# Mutations at the interface of a nanobody and the macrodomain Ter protein

The target is the macrodomain Ter protein, possibly a single domain of it: MIQYQQTEVNMKDEKIISFDEYLNEGWFERQWSRYKAGEDARSIKKLAKMHTKLLHIEQKAKQNKYRYEAVRFNYEHIKMNVLDAKKLINKLRYKKGISQELVQAMDKLDIELDRLNDFAVEGLHELMIQHKL

The starting binder is a 122-residue nanobody (VHH): QVQLVESGGGLVQAGGSLRLSCAASGLDFGLYSMGWFRQAPGKEREFVAAITQYGSTNYADSVKGRFTISRDNSKNTQYLQMNSLKPEDTAVYYCAAGLSERVTRALYYDYWGQGTQVTVSS

A model of the two together, with the target as the first chain:
Amino acid sequence: MIQYQQTEVNMKDEKIISFDEYLNEGWFERQWSRYKAGEDARSIKKLAKMHTKLLHIEQKAKQNKYRYEAVRFNYEHIKMNVLDAKKLINKLRYKKGISQELVQAMDKLDIELDRLNDFAVEGLHELMIQHKL
Amino acid sequence: QVQLVESGGGLVQAGGSLRLSCAASGLDFGLYSMGWFRQAPGKEREFVAAITQYGSTNYADSVKGRFTISRDNSKNTQYLQMNSLKPEDTAVYYCAAGLSERVTRALYYDYWGQGTQVTVSS
């Protein structure tokens, strides 16, 4: 496992960004993107990329909260990608030869996918209230 | 295209039983929490029962002990067994599907059926 050090962006007047924001990678990708055991290495790499993409879309939804159509699109995009990631976890979870450590990590990821889906659902609901829809 | 189709509604005398079915197509059924909601005329839609993808169940207090929710993933179908029916159970019953395990609120369901009428006579 490669652990990235927190690195401050050394530009004058810029705020220090978090370790995860600097790396632009999710924790699952950092740990499992180089997984090569068993026949499912490509699918695990795909799942790792999907998790990182979801975190990126979440940040975009937070940053664009004042533009109704952009924020709505980001929430819908999260919901779609959560579904795709859950399908892949379900396919992988019971595969012969998959490590129990990876299964446990995918179970933790499934919990995070639930949080991301709820974030998007609640966000869409707030947009409807805010725009009296 | 996702479709949820309810069946099994009808007219029944108080104390009787009905079994509702909800057949799903166009979705990966095993990933979804499945729920039942009902709406009586002039009232808001209310939660009845739900079953998560892993089989955990939740019931509204008004139906606990009388209603049983179940699912058969091989048939992409969920069921609501309704026993000891009362006139206050009269409503349109809606099948719903969503990814959230927060199953008691309609907000967390993405797909809905068109509903099936259940009428319980005195």
């Amino acid at each position: 496992m490669i652990q990235y050090q927190q690195t401050e962006v050394n530009m004058k007047d810029e705020k220090i960004i978090s370790f995860d924001e600097y790396l632009n990678e999710g924790w699952f990708e950092r740990q499992w993107s180089r997984y090569k055991a068993g026949e499912d290495a490509r699918s695990i790499k795909k799942l790792a990329k999907m998790h990182t993409k979801l975190l990126h879309i979440e940040q975009k939804a937070k940053q664009n909260k004042y533009r109704y159509e952009a924020v709505r699109f980001n929430y819908e995009h999260i919901k779609m990608n959560v579904l795709d990631a859950k399908k892949l976890i379900n396919k992988l979870r019971y595969k012969k030869g998959i490590s129990q450590e990876l299964v446990q990590a995918m179970d933790k990821l499934d919990i995070e996918l639930d949080r991301l889906n709820d974030f998007a659902v609640e966000g869409l609901h707030e947009l409807m209230i805010q725009h009296k829809l | 295209q996702v479709q949820l189709v309810e069946s099994g509604g009808g007219l029944v005398q108080a104390g009787g039983s009905l079994r509702l079915s909800c057949a799903a197509s166009g979705l990966d059924f095993g990933l979804y929490s499945m729920g039942w909601f009902r709406q009586a005329p002039g009232k808001e839609r209310e939660f009845v029962a739900a079953i998560t993808q892993y089989g955990s169940t939740n019931y509204a207090d008004s139906v606990k002990g009388r209603f049983t929710i179940s699912r058969d993933n091989s048939k992409n179908t969920q069921y609501l067994q309704m026993n000891s029916l009362k006139p206050e159970d009269t409503a349109v019953y809606y099948c719903a599907a969503g990814l959230s395990e927060r199953v008691t609120r309609a907000l967390y369901y993405d797909y809905w059926g068109q509903g099936t009428q259940v009428t319980v006579s005195s």

The site is helical and has two main parts. One, spanning target K79 to N90, mixes lysines with hydrophobic side chains. The other, spanning target D110 to H125, surrounds V121 with the acidic D114, D118 and E122.

The binder's CDR1 meets the first part, with L31 against target K86, K87 and N90, and Y32 against L83. CDR3 bridges the two: its L99 touches target L83, its D110 pairs with K79, and its S100, R102, L107 and Y108 engage the stretch from D118 to H125.

Numbering is sequential along each chain and follows no antibody scheme. All structures and changes in binding described here are predictions, not measurements. Each trial mutates the best design so far, called the reference, and is compared with it.

## Trial 1: L107Q

Between L107Q and the reference, predicted binding favors the reference. Like leucine, glutamine at this CDR3 position lies against target V121 and H125, and it adds a hydrogen bond to E122. However, binder R102 loses its salt bridge to target D118. The new bond probably cannot repay that loss and the placement of a polar amide beside valine.

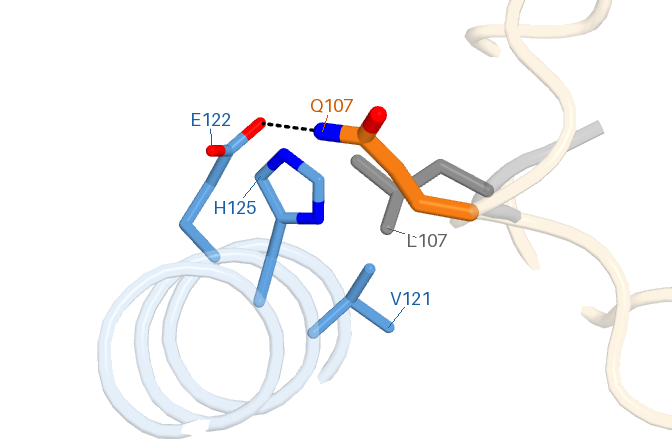
L107Q beside target V121, E122 and H125, with the old side chain in gray, the new one in orange and target residues in blue. Here and below, any dashes link polar atoms that lie close in one sampled model; the text follows the consensus of the predictions, so the two can differ.

## Trial 2: Y54Q, S100I and R102K

Together, Y54Q, S100I and R102K push predicted binding sharply downward. In the reference, CDR2 Y54 only grazes target R93 and D110, S100 hydrogen-bonds to D118, and R102 forms salt bridges with D118 and E122. The variant has no reliable binding mode. Isoleucine replaces a small hydroxyl-bearing side chain with branched bulk, a plausible cause, but the three effects cannot be separated.

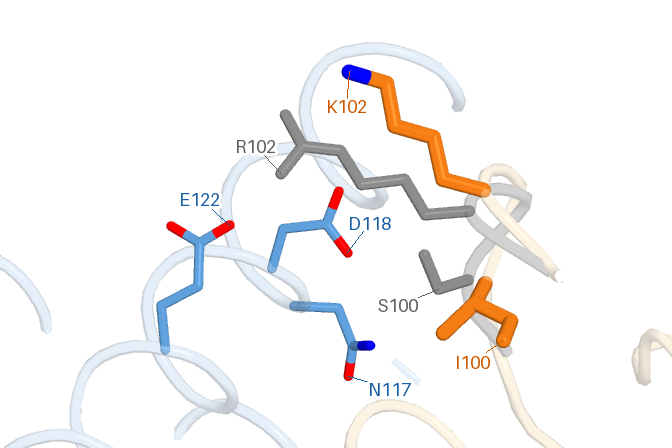
R102K and S100I near target N117, D118 and E122, with the variant laid onto the earlier design's pose.

## Trial 3: L31Y

Should L31Y be adopted, the target is expected to be held far more weakly. Leucine in CDR1 rests against target K86, K87 and N90, where the hydrocarbon stems of the lysines offer a nonpolar surface. With tyrosine, no dependable complex emerges. The longer, rigid ring may not fit among these side chains.

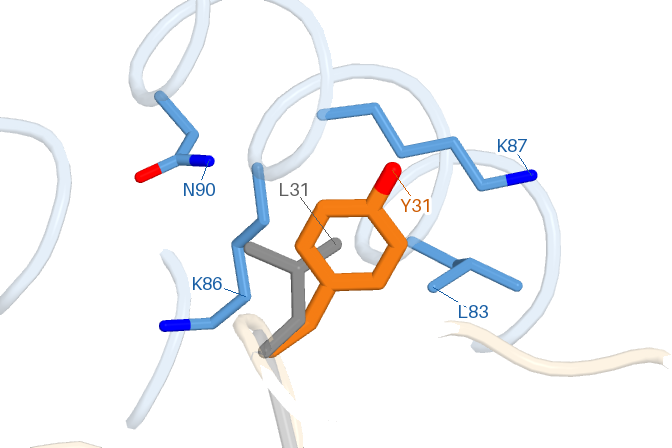
L31Y near target L83, K86, K87 and N90, with the variant laid onto the earlier design's pose.

## Trial 4: S100Y

S100Y against the reference gives a large predicted advantage to the reference. Serine hydrogen-bonds to target D118, whereas the tyrosine variant cannot be placed with any certainty. Both residues carry a hydroxyl, so the likely difficulty is size: this part of CDR3 may lie too close to the helix to admit a ring.

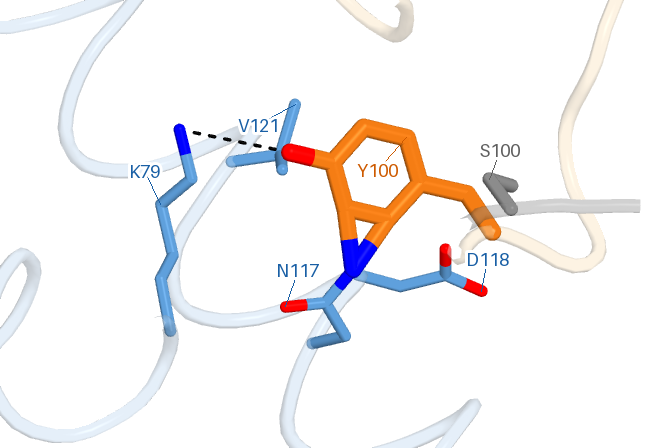
S100Y with target K79, N117, D118 and V121.

## Trial 5: L99W

In essence, L99W drives computed binding steeply downward. Leucine makes a hydrophobic contact with target L83, and tryptophan leaves the binder without a well-defined position. As both are hydrophobic, shape is the probable issue, with the indole too large for the space that leucine fills.

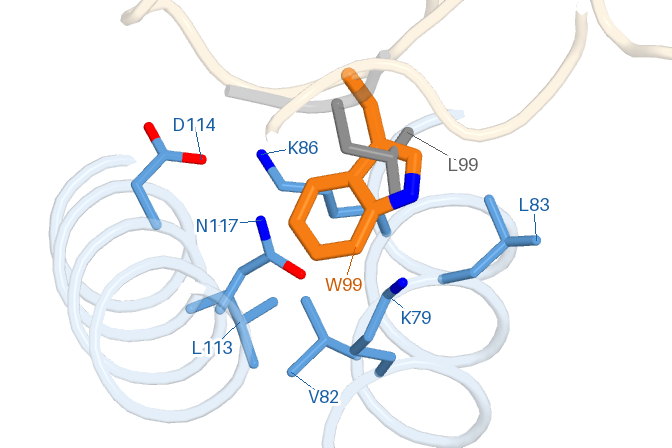
L99W among target K79, V82, L83, K86, L113, D114 and N117.

## Trial 6: R102G

With R102G, the binder is predicted to hold the target much less tightly. Arginine lies against target D118 and pairs its positive charge with both D118 and E122. Glycine can do neither, and the variant settles into no convincing pose. This suggests that the salt bridges anchor CDR3, although added backbone flexibility may also contribute.

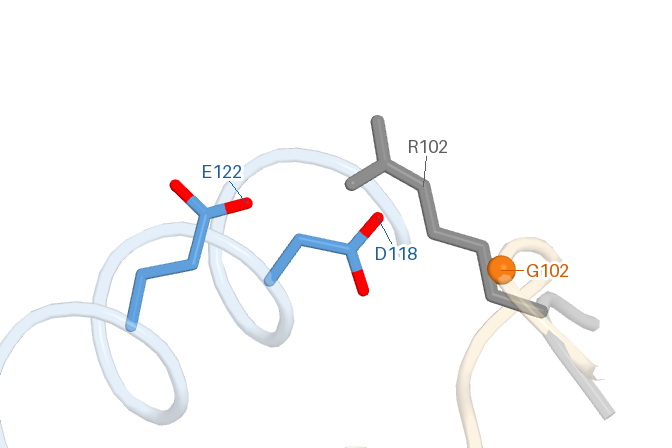
R102G opposite target D118 and E122.

## Trial 7: Y108V

Set against Y108V, the reference wins by a wide margin in predicted binding. The CDR3 tyrosine covers target D118, V121 and E122 and hydrogen-bonds to E122. The valine variant yields no trustworthy complex. Valine is presumably too short to span this surface, and it has no group that can bond to the carboxylate.

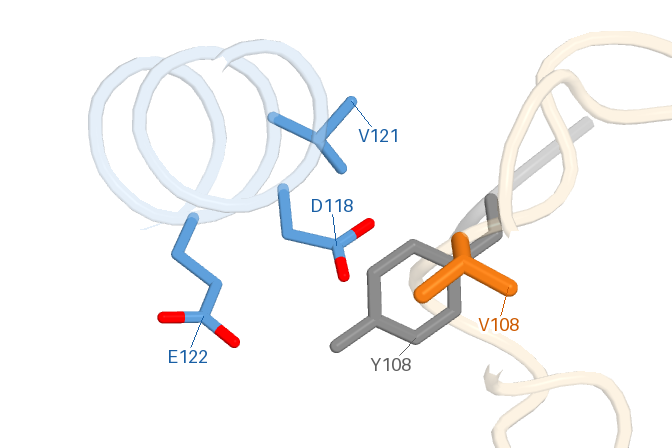
Y108V beside target D118, V121 and E122.

## Trial 8: S100G

S100G moves predicted binding upward, and the variant becomes the reference. Glycine gives up the hydrogen bond to target D118 and merely brushes D114, so the contacts do not explain the gain. It may relieve crowding or let the loop bend more comfortably, which would agree with the poor showing of tyrosine here.

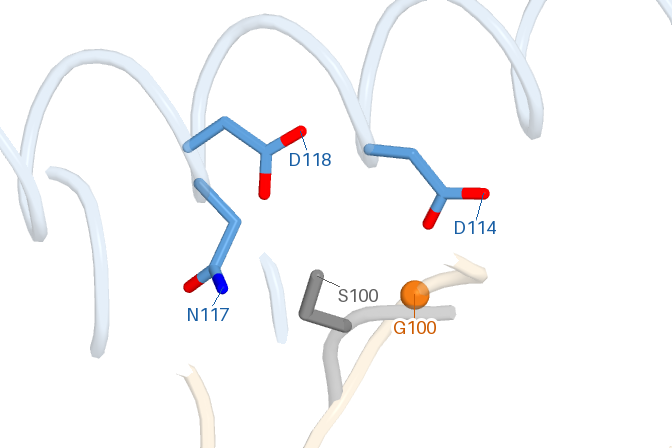
S100G near target D114, N117 and D118.

## Trial 9: R102K

If R102K is adopted, the target is expected to be held about equally tightly, so the reference stands. Lysine keeps both of arginine's salt bridges, to target D118 and E122, and adds some packing against D118. Read alongside R102G, this implies that the position needs a long, positively charged side chain, with little preference between the two.

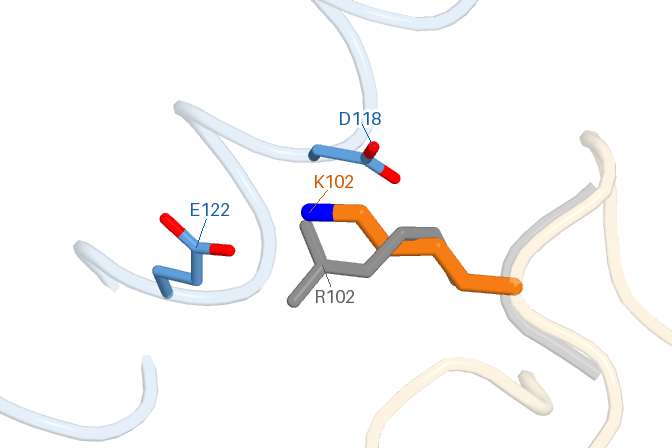
R102K facing target D118 and E122.

## Trial 10: Y32L

The comparison of Y32L with the reference ends in a predicted advantage for the reference. Tyrosine in CDR1 leans on target L83, but leucine keeps no consistent contact with the target, probably because its reach is shorter. A new salt bridge between binder D28 and target K87 does not make up the difference.

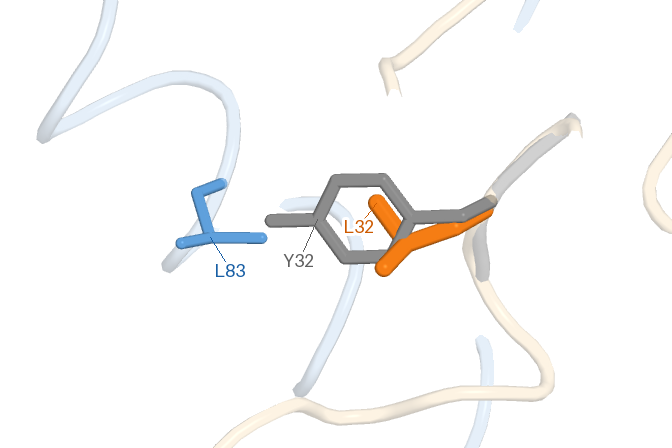
Y32L next to target L83.

## Trial 11: G100S, E101L and L107F

Taken together, G100S, E101L and L107F raise predicted binding, and this variant becomes the reference. Serine returns to position 100 and restores the hydrogen bond to target D118. Leucine replaces a glutamate that sat close to the like-charged target D114, and it packs against target Y4. Phenylalanine retains the contacts of L107 with target V121 and H125 and extends them to E122. Packing on target D118 also passes from binder Y108 to R102.

Relief of charge repulsion and broader nonpolar contact are both reasonable explanations, but no single mutation can be credited.

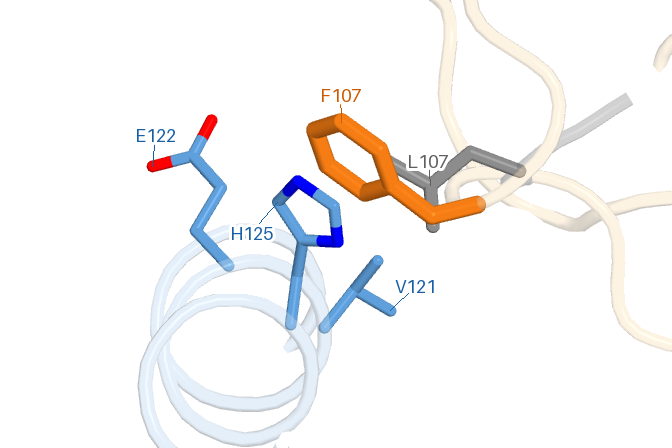
L107F beside target V121, E122 and H125.

## Trial 12: Y32I, S100D and R105T

Should Y32I, S100D and R105T be adopted, the modelled hold on the target becomes far weaker. In this reference, Y32 only skims target L83 and CDR3 R105 only skims H125, while S100 bonds to D118. The variant has no credible binding mode. Aspartate would put a negative charge beside target D118, making S100D a natural suspect, though it is not tested alone.

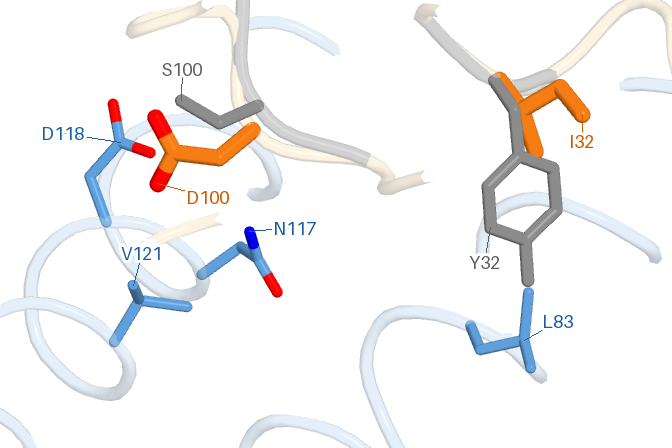
S100D and Y32I near target L83, N117, D118 and V121, with the variant laid onto the earlier design's pose.

## Trial 13: L101F

L101F versus the reference leaves the reference far ahead in predicted binding. Leucine packs against target Y4, whereas phenylalanine lies against the acidic D114. Packing on target D118 also reverts from binder R102 to Y108. The ring may trade a suitable nonpolar partner for a charged one and disturb the loop, although these modest shifts do not fully explain so large a loss.

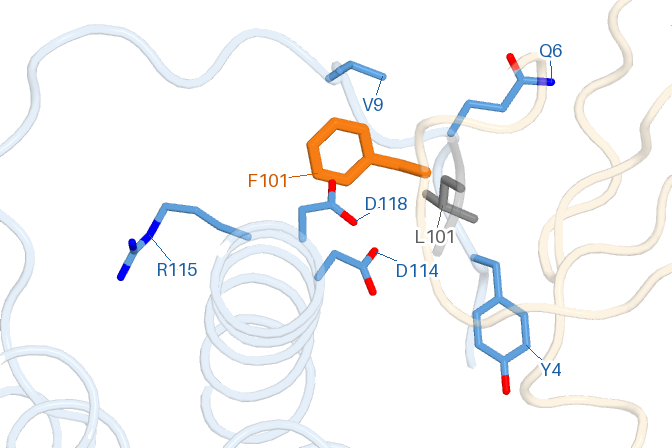
L101F with target Y4, Q6, V9, D114, R115 and D118.

## Trial 14: R102S and F107E

The pair R102S and F107E sends computed binding far downward, and no reliable pose remains. Serine cannot reproduce arginine's salt bridges to target D118 and E122. Glutamate replaces the ring lying on target V121, E122 and H125 with another acid. Either mutation could be responsible, since both make CDR3 more negative opposite an acidic surface.

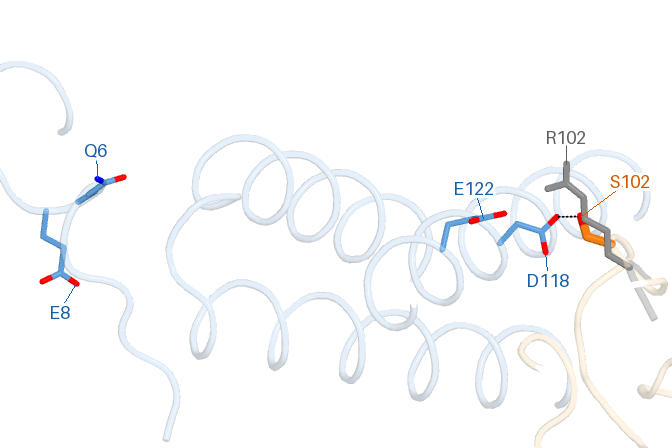
R102S with target Q6, E8, D118 and E122.

## Trial 15: Q53E, S56Y and Y108I

With Q53E, S56Y and Y108I, the target is predicted to be held much more weakly. In the reference, CDR2 Q53 lightly touches target K86, S56 hydrogen-bonds to target Q3, and Y108 packs on V121 and E122 while bonding to the latter. The variant cannot be positioned dependably. Y108I resembles the earlier Y108V and may be sufficient, but the CDR2 mutations could share the blame.

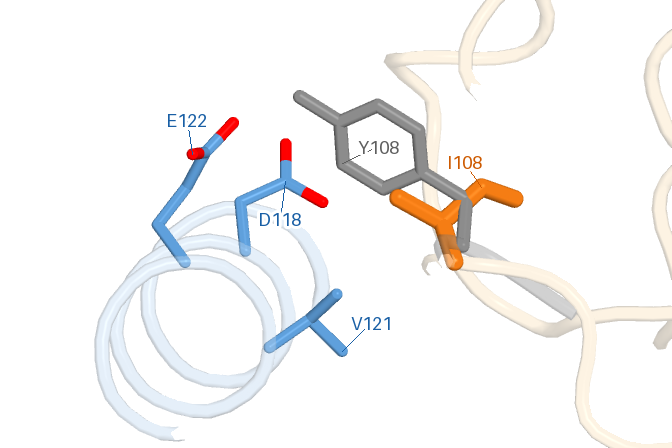
Y108I near target D118, V121 and E122.

## Trial 16: Y54R and R102K

Between the reference and the variant carrying Y54R and R102K, the predicted advantage goes to the variant, which becomes the reference. Arginine at 54 grazes target D110, just as tyrosine does. Lysine at 102 preserves the packing on target D118 and the salt bridges to D118 and E122, so the contacts offer no explanation.

R102K alone is neutral in trial 9, which hints at a longer-range attraction between binder R54 and target D110. That trial uses a different background, however, so the credit remains uncertain.

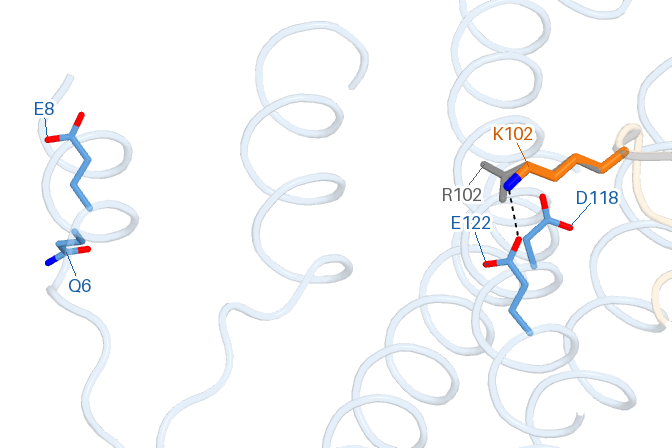
R102K with target Q6, E8, D118 and E122.

## Trial 17: Y108F

Y108F pushes predicted binding downward, and the reference is retained. The ring still covers target V121 and E122 and now reaches D118, but without the hydroxyl it cannot hydrogen-bond to E122. Binder K102 also loses its salt bridge to target D118. Binder L101 gains contact with target D114, and F107 shifts from E122 toward L124 and M128. The extra packing apparently does not compensate for the lost polar interactions, suggesting that the hydroxyl helps to seat the loop.

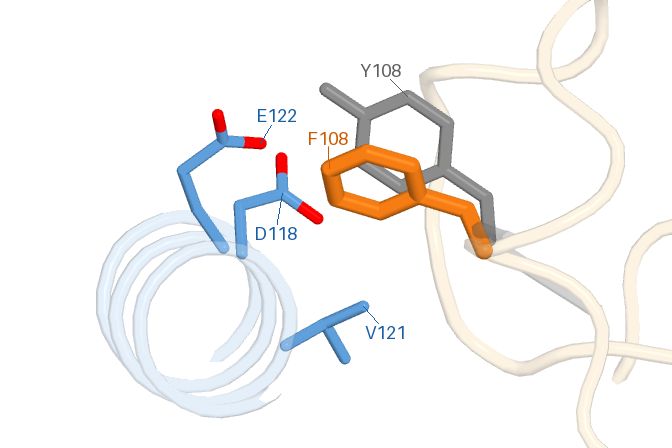
Y108F beside target D118, V121 and E122, with the old binder laid onto the new pose.

## Y54R, E101L, R102K and L107F combined

The best design overall is the variant from trial 16: QVQLVESGGGLVQAGGSLRLSCAASGLDFGLYSMGWFRQAPGKEREFVAAITQRGSTNYADSVKGRFTISRDNSKNTQYLQMNSLKPEDTAVYYCAAGLSLKVTRAFYYDYWGQGTQVTVSS

It differs from the start by Y54R, E101L, R102K and L107F, the glycine at position 100 having reverted to serine. It is predicted to bind far better than the starting nanobody, with a well-defined interface.

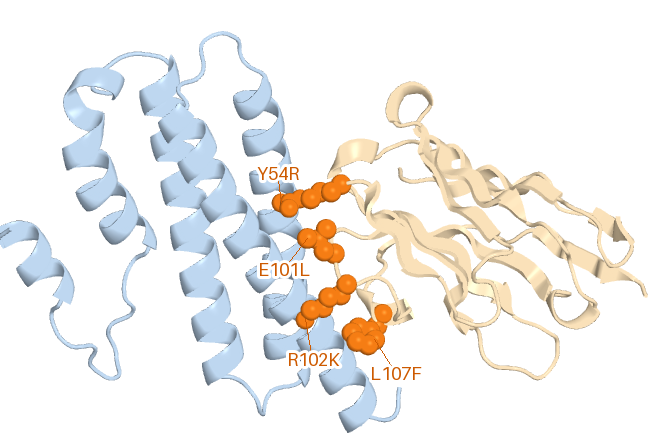
The whole final complex, with the target in pale blue, the binder in pale orange and the side chains that differ from the start as orange spheres.

## What the target wants from a binder

The predictions favor an interface carried mainly by CDR3. Binder position 102 calls for lysine or arginine to bridge target D118 and E122. Position 108 favors tyrosine, whose ring covers V121 and whose hydroxyl bonds to E122. Position 100 is best kept small, as serine or glycine. Leucine at 101 and phenylalanine at 107 suit their nonpolar contacts, though they are supported only as part of a joint change, as is arginine at 54.

On the lysine-rich part of the site, the predictions favor keeping leucine at binder positions 31 and 99 and tyrosine at 32. Binder D110 supplies a salt bridge to target K79, but its importance is untested.

The predictions disfavor larger aromatic residues at binder positions 31, 99, 100 and 101, and the loss of either the charge at 102 or the hydroxyl at 108. Less directly, they argue against acidic side chains facing target D114, D118 and E122. An added contact is no guarantee of improvement, particularly when it costs a salt bridge to target D118.